The starting design was a helical minibinder of 70 residues, modelled against the bacterial AmmeMemoRadiSam system protein A (the sequence shown may be a single domain of it).

Target: MKNQRLDKELIHLAKEAIREFFLKTPLLHKEEWIKQYPFLDQPKATFVTLMLNGQLRGCMGSLVAHRTLYDDLVSNAKAAAFKDPRFNPLSQEEFESIEVELSLLSEPQKLFYDSVENLKAKIHPNIDGVILHYGNHQATFLPQVWEQLPTFELFFEHLCAKAGVSVACLQDNAVIYTYKVDKIK

Starting design: MTLDELKEIAREMLKEGYTYREVIKFAYQTYKRNGSLTLLDFFKVYQLVNDYFEERGNDDFSEYRFFQIF

The binder's second helix lay along a target loop containing P85, R86 and F87, while its third helix met the target helix bearing H158, A161 and K162. Its fourth helix and C-terminal tail made further contacts. All structures and binding outcomes here were computed, and none was measured experimentally.

The first variant was R21D/F66N. Binder R21 had hydrogen-bonded to the backbone of target F82, D84 and F87, and F66 had rested against target Q138. The variant underperformed the starting design in silico by a wide margin. No reliable binding mode emerged, plausibly because the short, acidic aspartate could not replace arginine as a donor to backbone carbonyls.

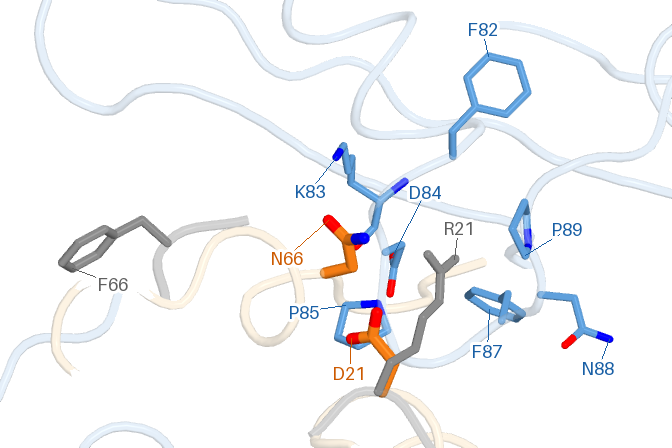
R21D/F66N laid onto the earlier pose near target F82, D84 and F87, with old side chains gray, new ones orange and target residues blue. Throughout, dashed lines are the polar contacts of just the one model drawn; some don't hold up in repeat predictions, and the text doesn't count them.

In Q29E/L39R/L40V/Y46H, Q29 had hydrogen-bonded to the target R86 backbone, the leucines had covered target E157 and H158, and Y46 had grazed target K162. Predicted binding was weaker. R39 gained a hydrogen bond to target Q148 and V40 met target H158 and A161, but E29 lost its contact and K25 no longer bonded to target N88. Those losses may have outweighed the gains.

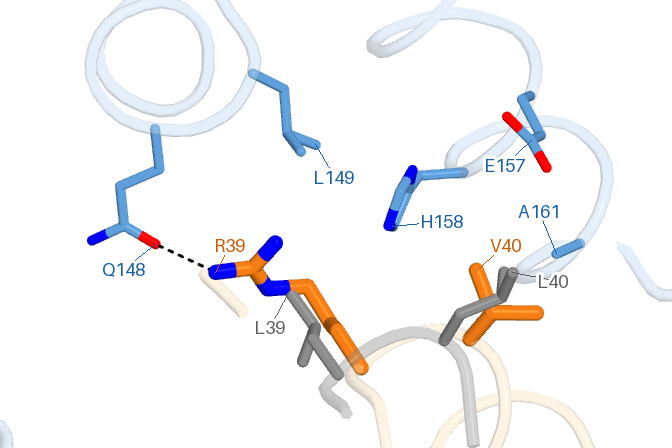
L39R and L40V near target Q148, E157, H158 and A161.

Y20W/I24V/Q68F/I69L changed two second-helix residues that lay on target P85, along with two tail residues that brushed target R86 and K162. This variant was predicted to bind far more weakly. It could not be placed with confidence; a bulkier residue 20 and a smaller residue 24 may have spoiled the fit around the proline.

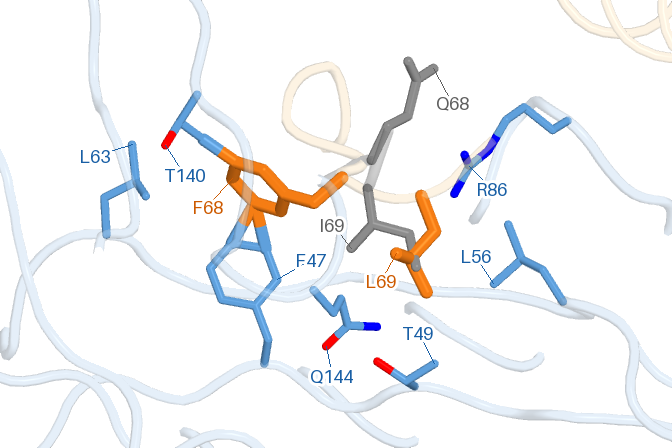
Q68F and I69L among target F47, L56, L63, R86 and T140.

Next came F43V/E63I/I69Y. F43 had nestled among target F141, H158, A161 and K162, whereas E63 had no regular partner and I69 only glancing ones. The result fell far below the starting design in silico. Its pose was unresolved, but valine was probably too small for the space the ring had filled.

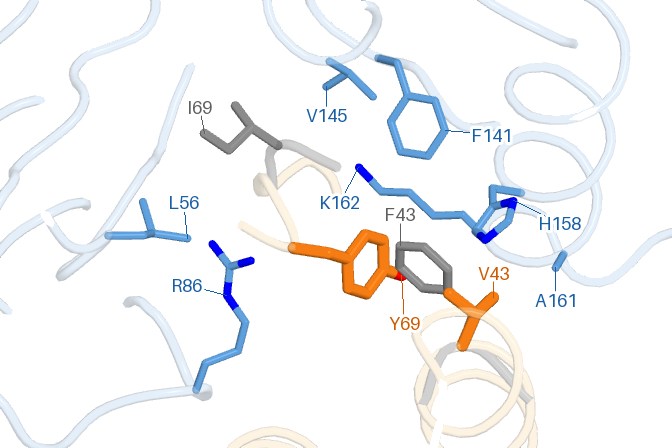
F43V and I69Y laid onto the earlier pose near target R86, F141, H158 and K162.

Y46P/Q68R replaced a third-helix tyrosine and a tail glutamine, both in marginal contact with target K162. Much weaker binding was predicted. No dependable complex formed in the model. Proline could have disrupted the helix, and arginine could have been repelled by target R86 and K162.

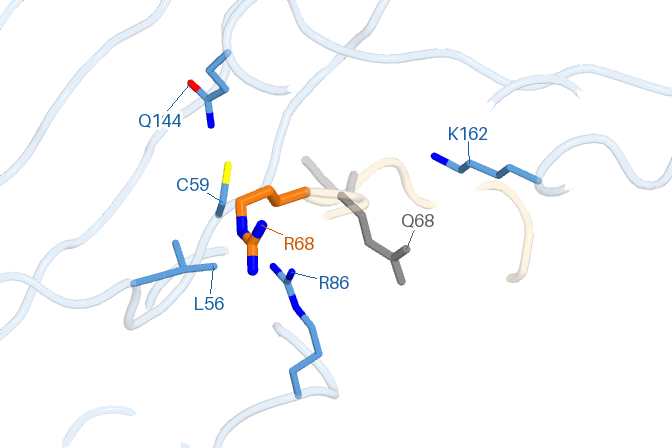
Q68R near target C59, R86 and K162.

Y28H/Q29E altered the ring lying against target R86 and F87 and the neighboring amide bonded to the R86 backbone. It underperformed heavily in silico, leaving the binder's position uncertain. An earlier variant had kept a pose despite Q29E, so suspicion fell on the smaller, more polar ring at position 28.

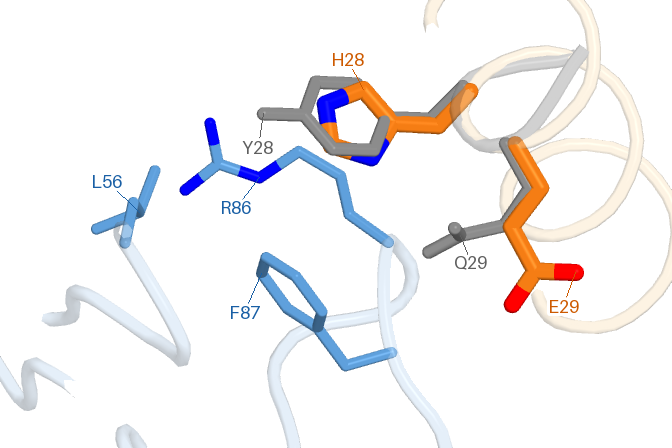
Y28H/Q29E laid onto the earlier pose beside target L56, R86 and F87.

In L40H/Y46Q/F67W, L40 had touched target E157 and H158, Y46 had skimmed target K162, and F67 had sat loosely near target M60. Predicted binding was essentially unchanged, and the starting design was retained. H40 added target A161 and W67 engaged target M60 and R86, perhaps offsetting the lost contact between binder Y64 and target K83.

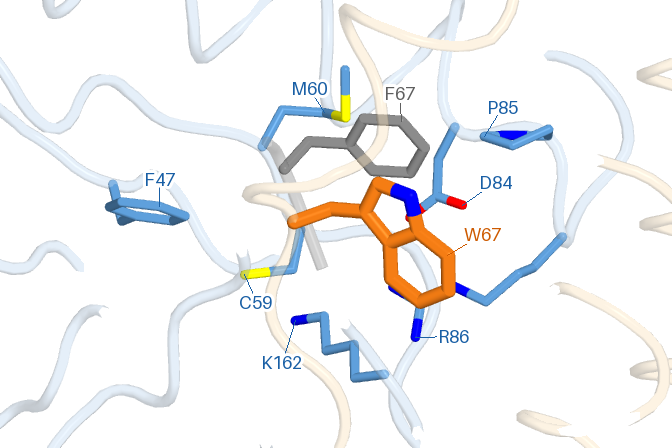
F67W near target M60, D84 and R86.

D41S/F70I changed a third-helix aspartate with no lasting target contact and the terminal phenylalanine, which had leaned on target L56 and Q148. The variant greatly outperformed the starting design in silico and became the current lead. S41 stayed off the interface, while I70 met target V145 and Q148. A compact aliphatic side chain may have suited this site better, although the mutations were not separated.

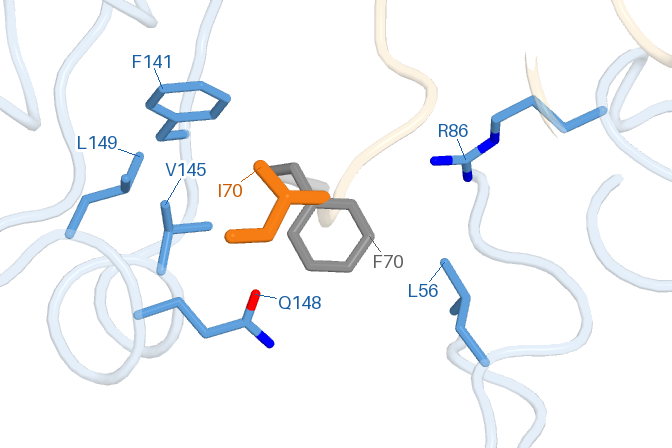
F70I near target L56, V145 and Q148.

Q47M/I70F replaced Q47, now hydrogen-bonded to the target K162 backbone, and the isoleucine touching target V145 and Q148. It was predicted to bind much more weakly than the current lead. M47 touched target K162 without the hydrogen bond, and F70 returned to target L56. This fitted a preference for isoleucine, though the missing bond could also have mattered.

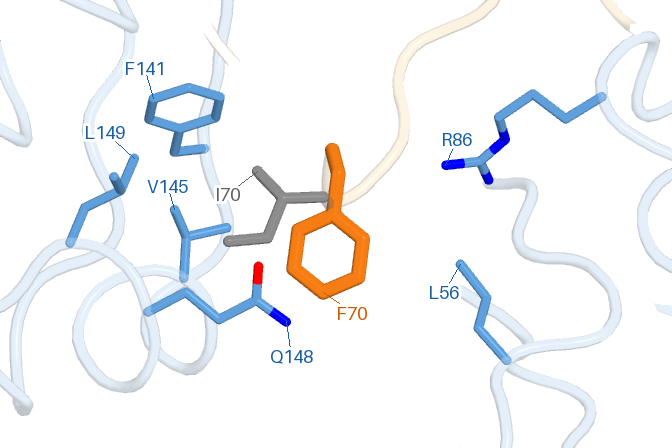
I70F near target L56, V145 and Q148.

The next variant was Y46E/F66K/F67Y/I69N. Y46 had grazed target K162, F66 had touched target L63 and Q138, F67 target R86 and K162, and I69 target C59, Q144 and R86. Tighter binding was predicted, making this the current lead. The pose shifted: Y67 lay on target M60 and A79 and hydrogen-bonded to target S75, while the backbones of N69, Q68 and I70 bonded to target K162, G61 and R86, respectively. E46 remained peripheral, K66 disengaged and Q47 lost its hydrogen bond. The reseated tail, with its new polar anchors, probably explained the gain.

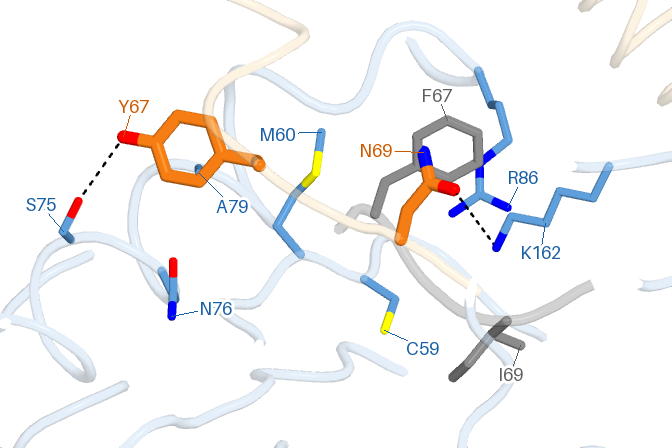
F67Y and I69N near target M60, S75, A79, R86 and K162, with the old binder laid onto the new pose.

In L39I/Y64L/I70V, L39 had contacted target H158, Y64 target K83 and P85, and I70 target C59, L142 and Q144. The variant markedly underperformed the current lead in silico. L64 kept its partners, but I39 withdrew from target H158, V70 lost target Q144, and L40 lost target E157. Looser packing at several sites was the likely cause.

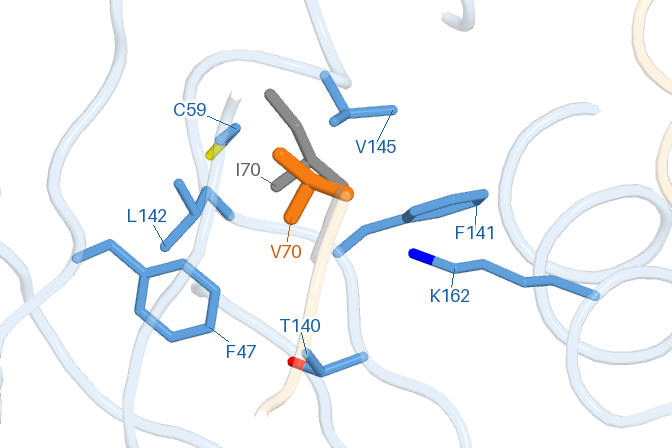
I70V near target C59, L142 and V145.

N58D/E63R/Q68D/I70K involved N58, which lay off the interface, E63, now salt-bridged to target K83, Q68, which touched target F47, G61 and L63, and I70, beside target C59 and L142. Predicted binding weakened sharply. The salt bridge vanished, and both tail residues kept only faint contacts. Charged side chains probably suited the tail's largely nonpolar surroundings poorly.

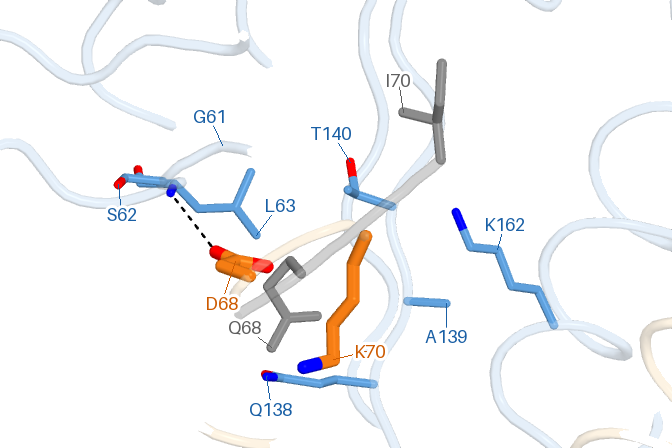
Q68D and I70K near target G61, L63 and Q138, with the old binder laid onto the new pose.

Y20E/R21F/I24A/Y28F changed four second-helix residues that together gripped the target loop around P85, R86 and F87. It fell far short of the current lead in silico and gave no trustworthy pose. Losing arginine's hydrogen bonds along with nonpolar cover for the proline probably undid this anchor.

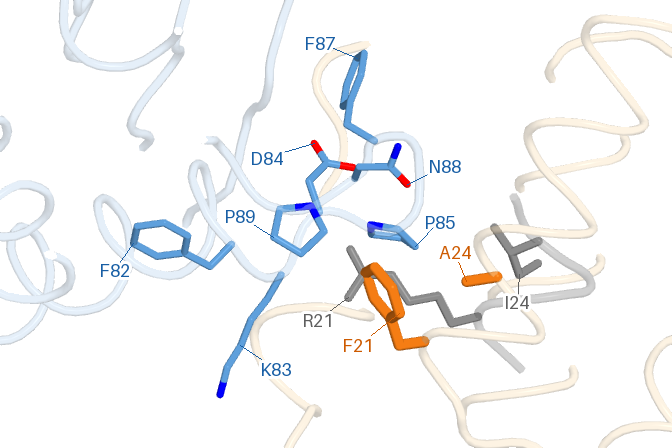
R21F and I24A near target F82, D84, P85 and F87.

Y20F/D51S/F61Y removed the hydroxyl from the ring on target P85 and changed two helical residues lacking steady target contacts. The variant was predicted to bind more tightly and became the current lead. F20 stayed on the proline, S51 and Y61 remained disengaged, and Y64 gained target M60. R21 traded its earlier hydrogen bonds for bonding to the target K83 backbone, close to that lysine's positive charge. These contacts did not clearly explain the improvement.

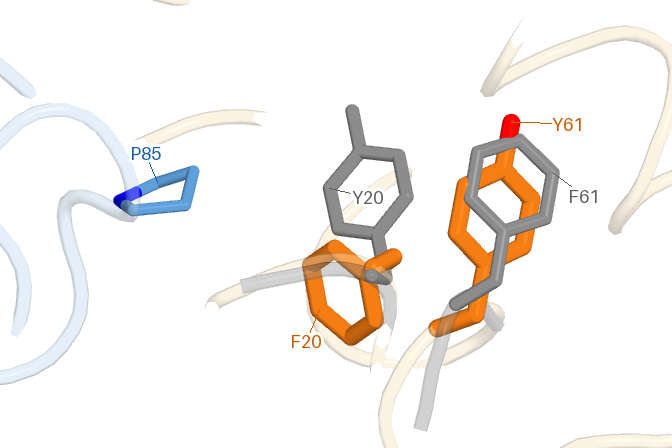
Y20F and F61Y, shown with target P85.

G35K/I70M changed a loop glycine away from the interface and the isoleucine touching target C59, L142 and V145. It performed on a par with the current lead in silico and was not carried forward. K35 found no partner, M70 additionally reached target L56 and Q144, and R21 regained its earlier hydrogen bonds. The site apparently accommodated a longer, flexible nonpolar chain.

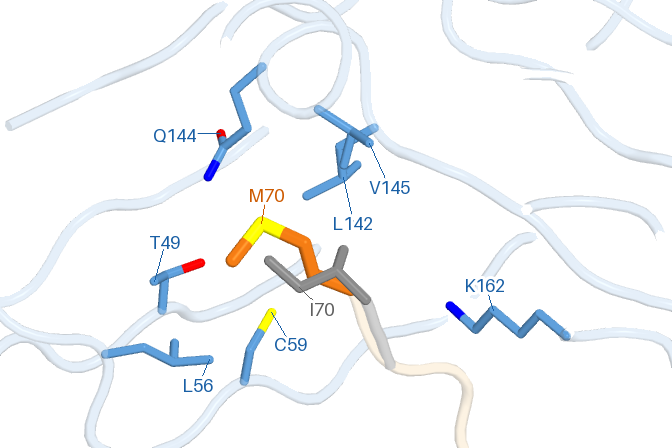
I70M among target L56, C59, L142, Q144 and V145.

The best design overall carried Y20F/D41S/Y46E/D51S/F61Y/F66K/F67Y/I69N/F70I. It had a confidently modelled interface and was predicted to bind far more tightly than the starting design.

Final design: MTLDELKEIAREMLKEGYTFREVIKFAYQTYKRNGSLTLLSFFKVEQLVNSYFEERGNDDYSEYRKYQNI

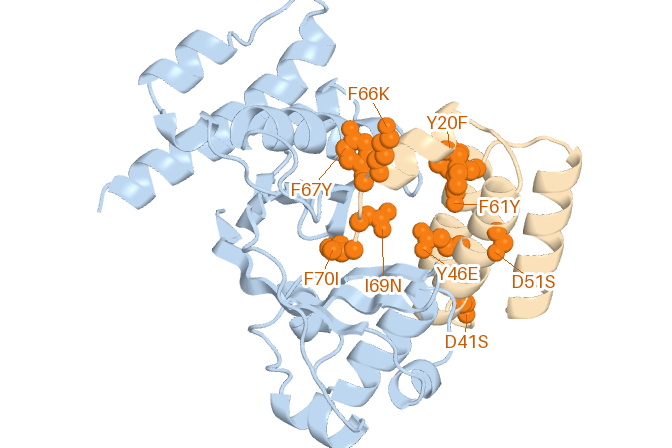
The final complex, with the target pale blue, the binder pale orange and side chains differing from the start as orange spheres.

Because every variant combined mutations, individual preferences remained inferences. On the binder's second helix, the predictions favored phenylalanine at 20, isoleucine at 24 and tyrosine at 28 around target P85–F87, with R21 and Q29 bonding to the target backbone. On the third, they favored L39 and F43 against the target H158 helix and a polar Q47 beside target K162. In the tail, they favored Y67 reaching target S75, neutral amides at 68 and 69, and isoleucine or methionine at 70 against target C59, L142 and V145. They weighed against replacing R21, shrinking positions 24 or 43, putting proline in the third helix, placing charges at 68 or 70, and reversing the charge of E63.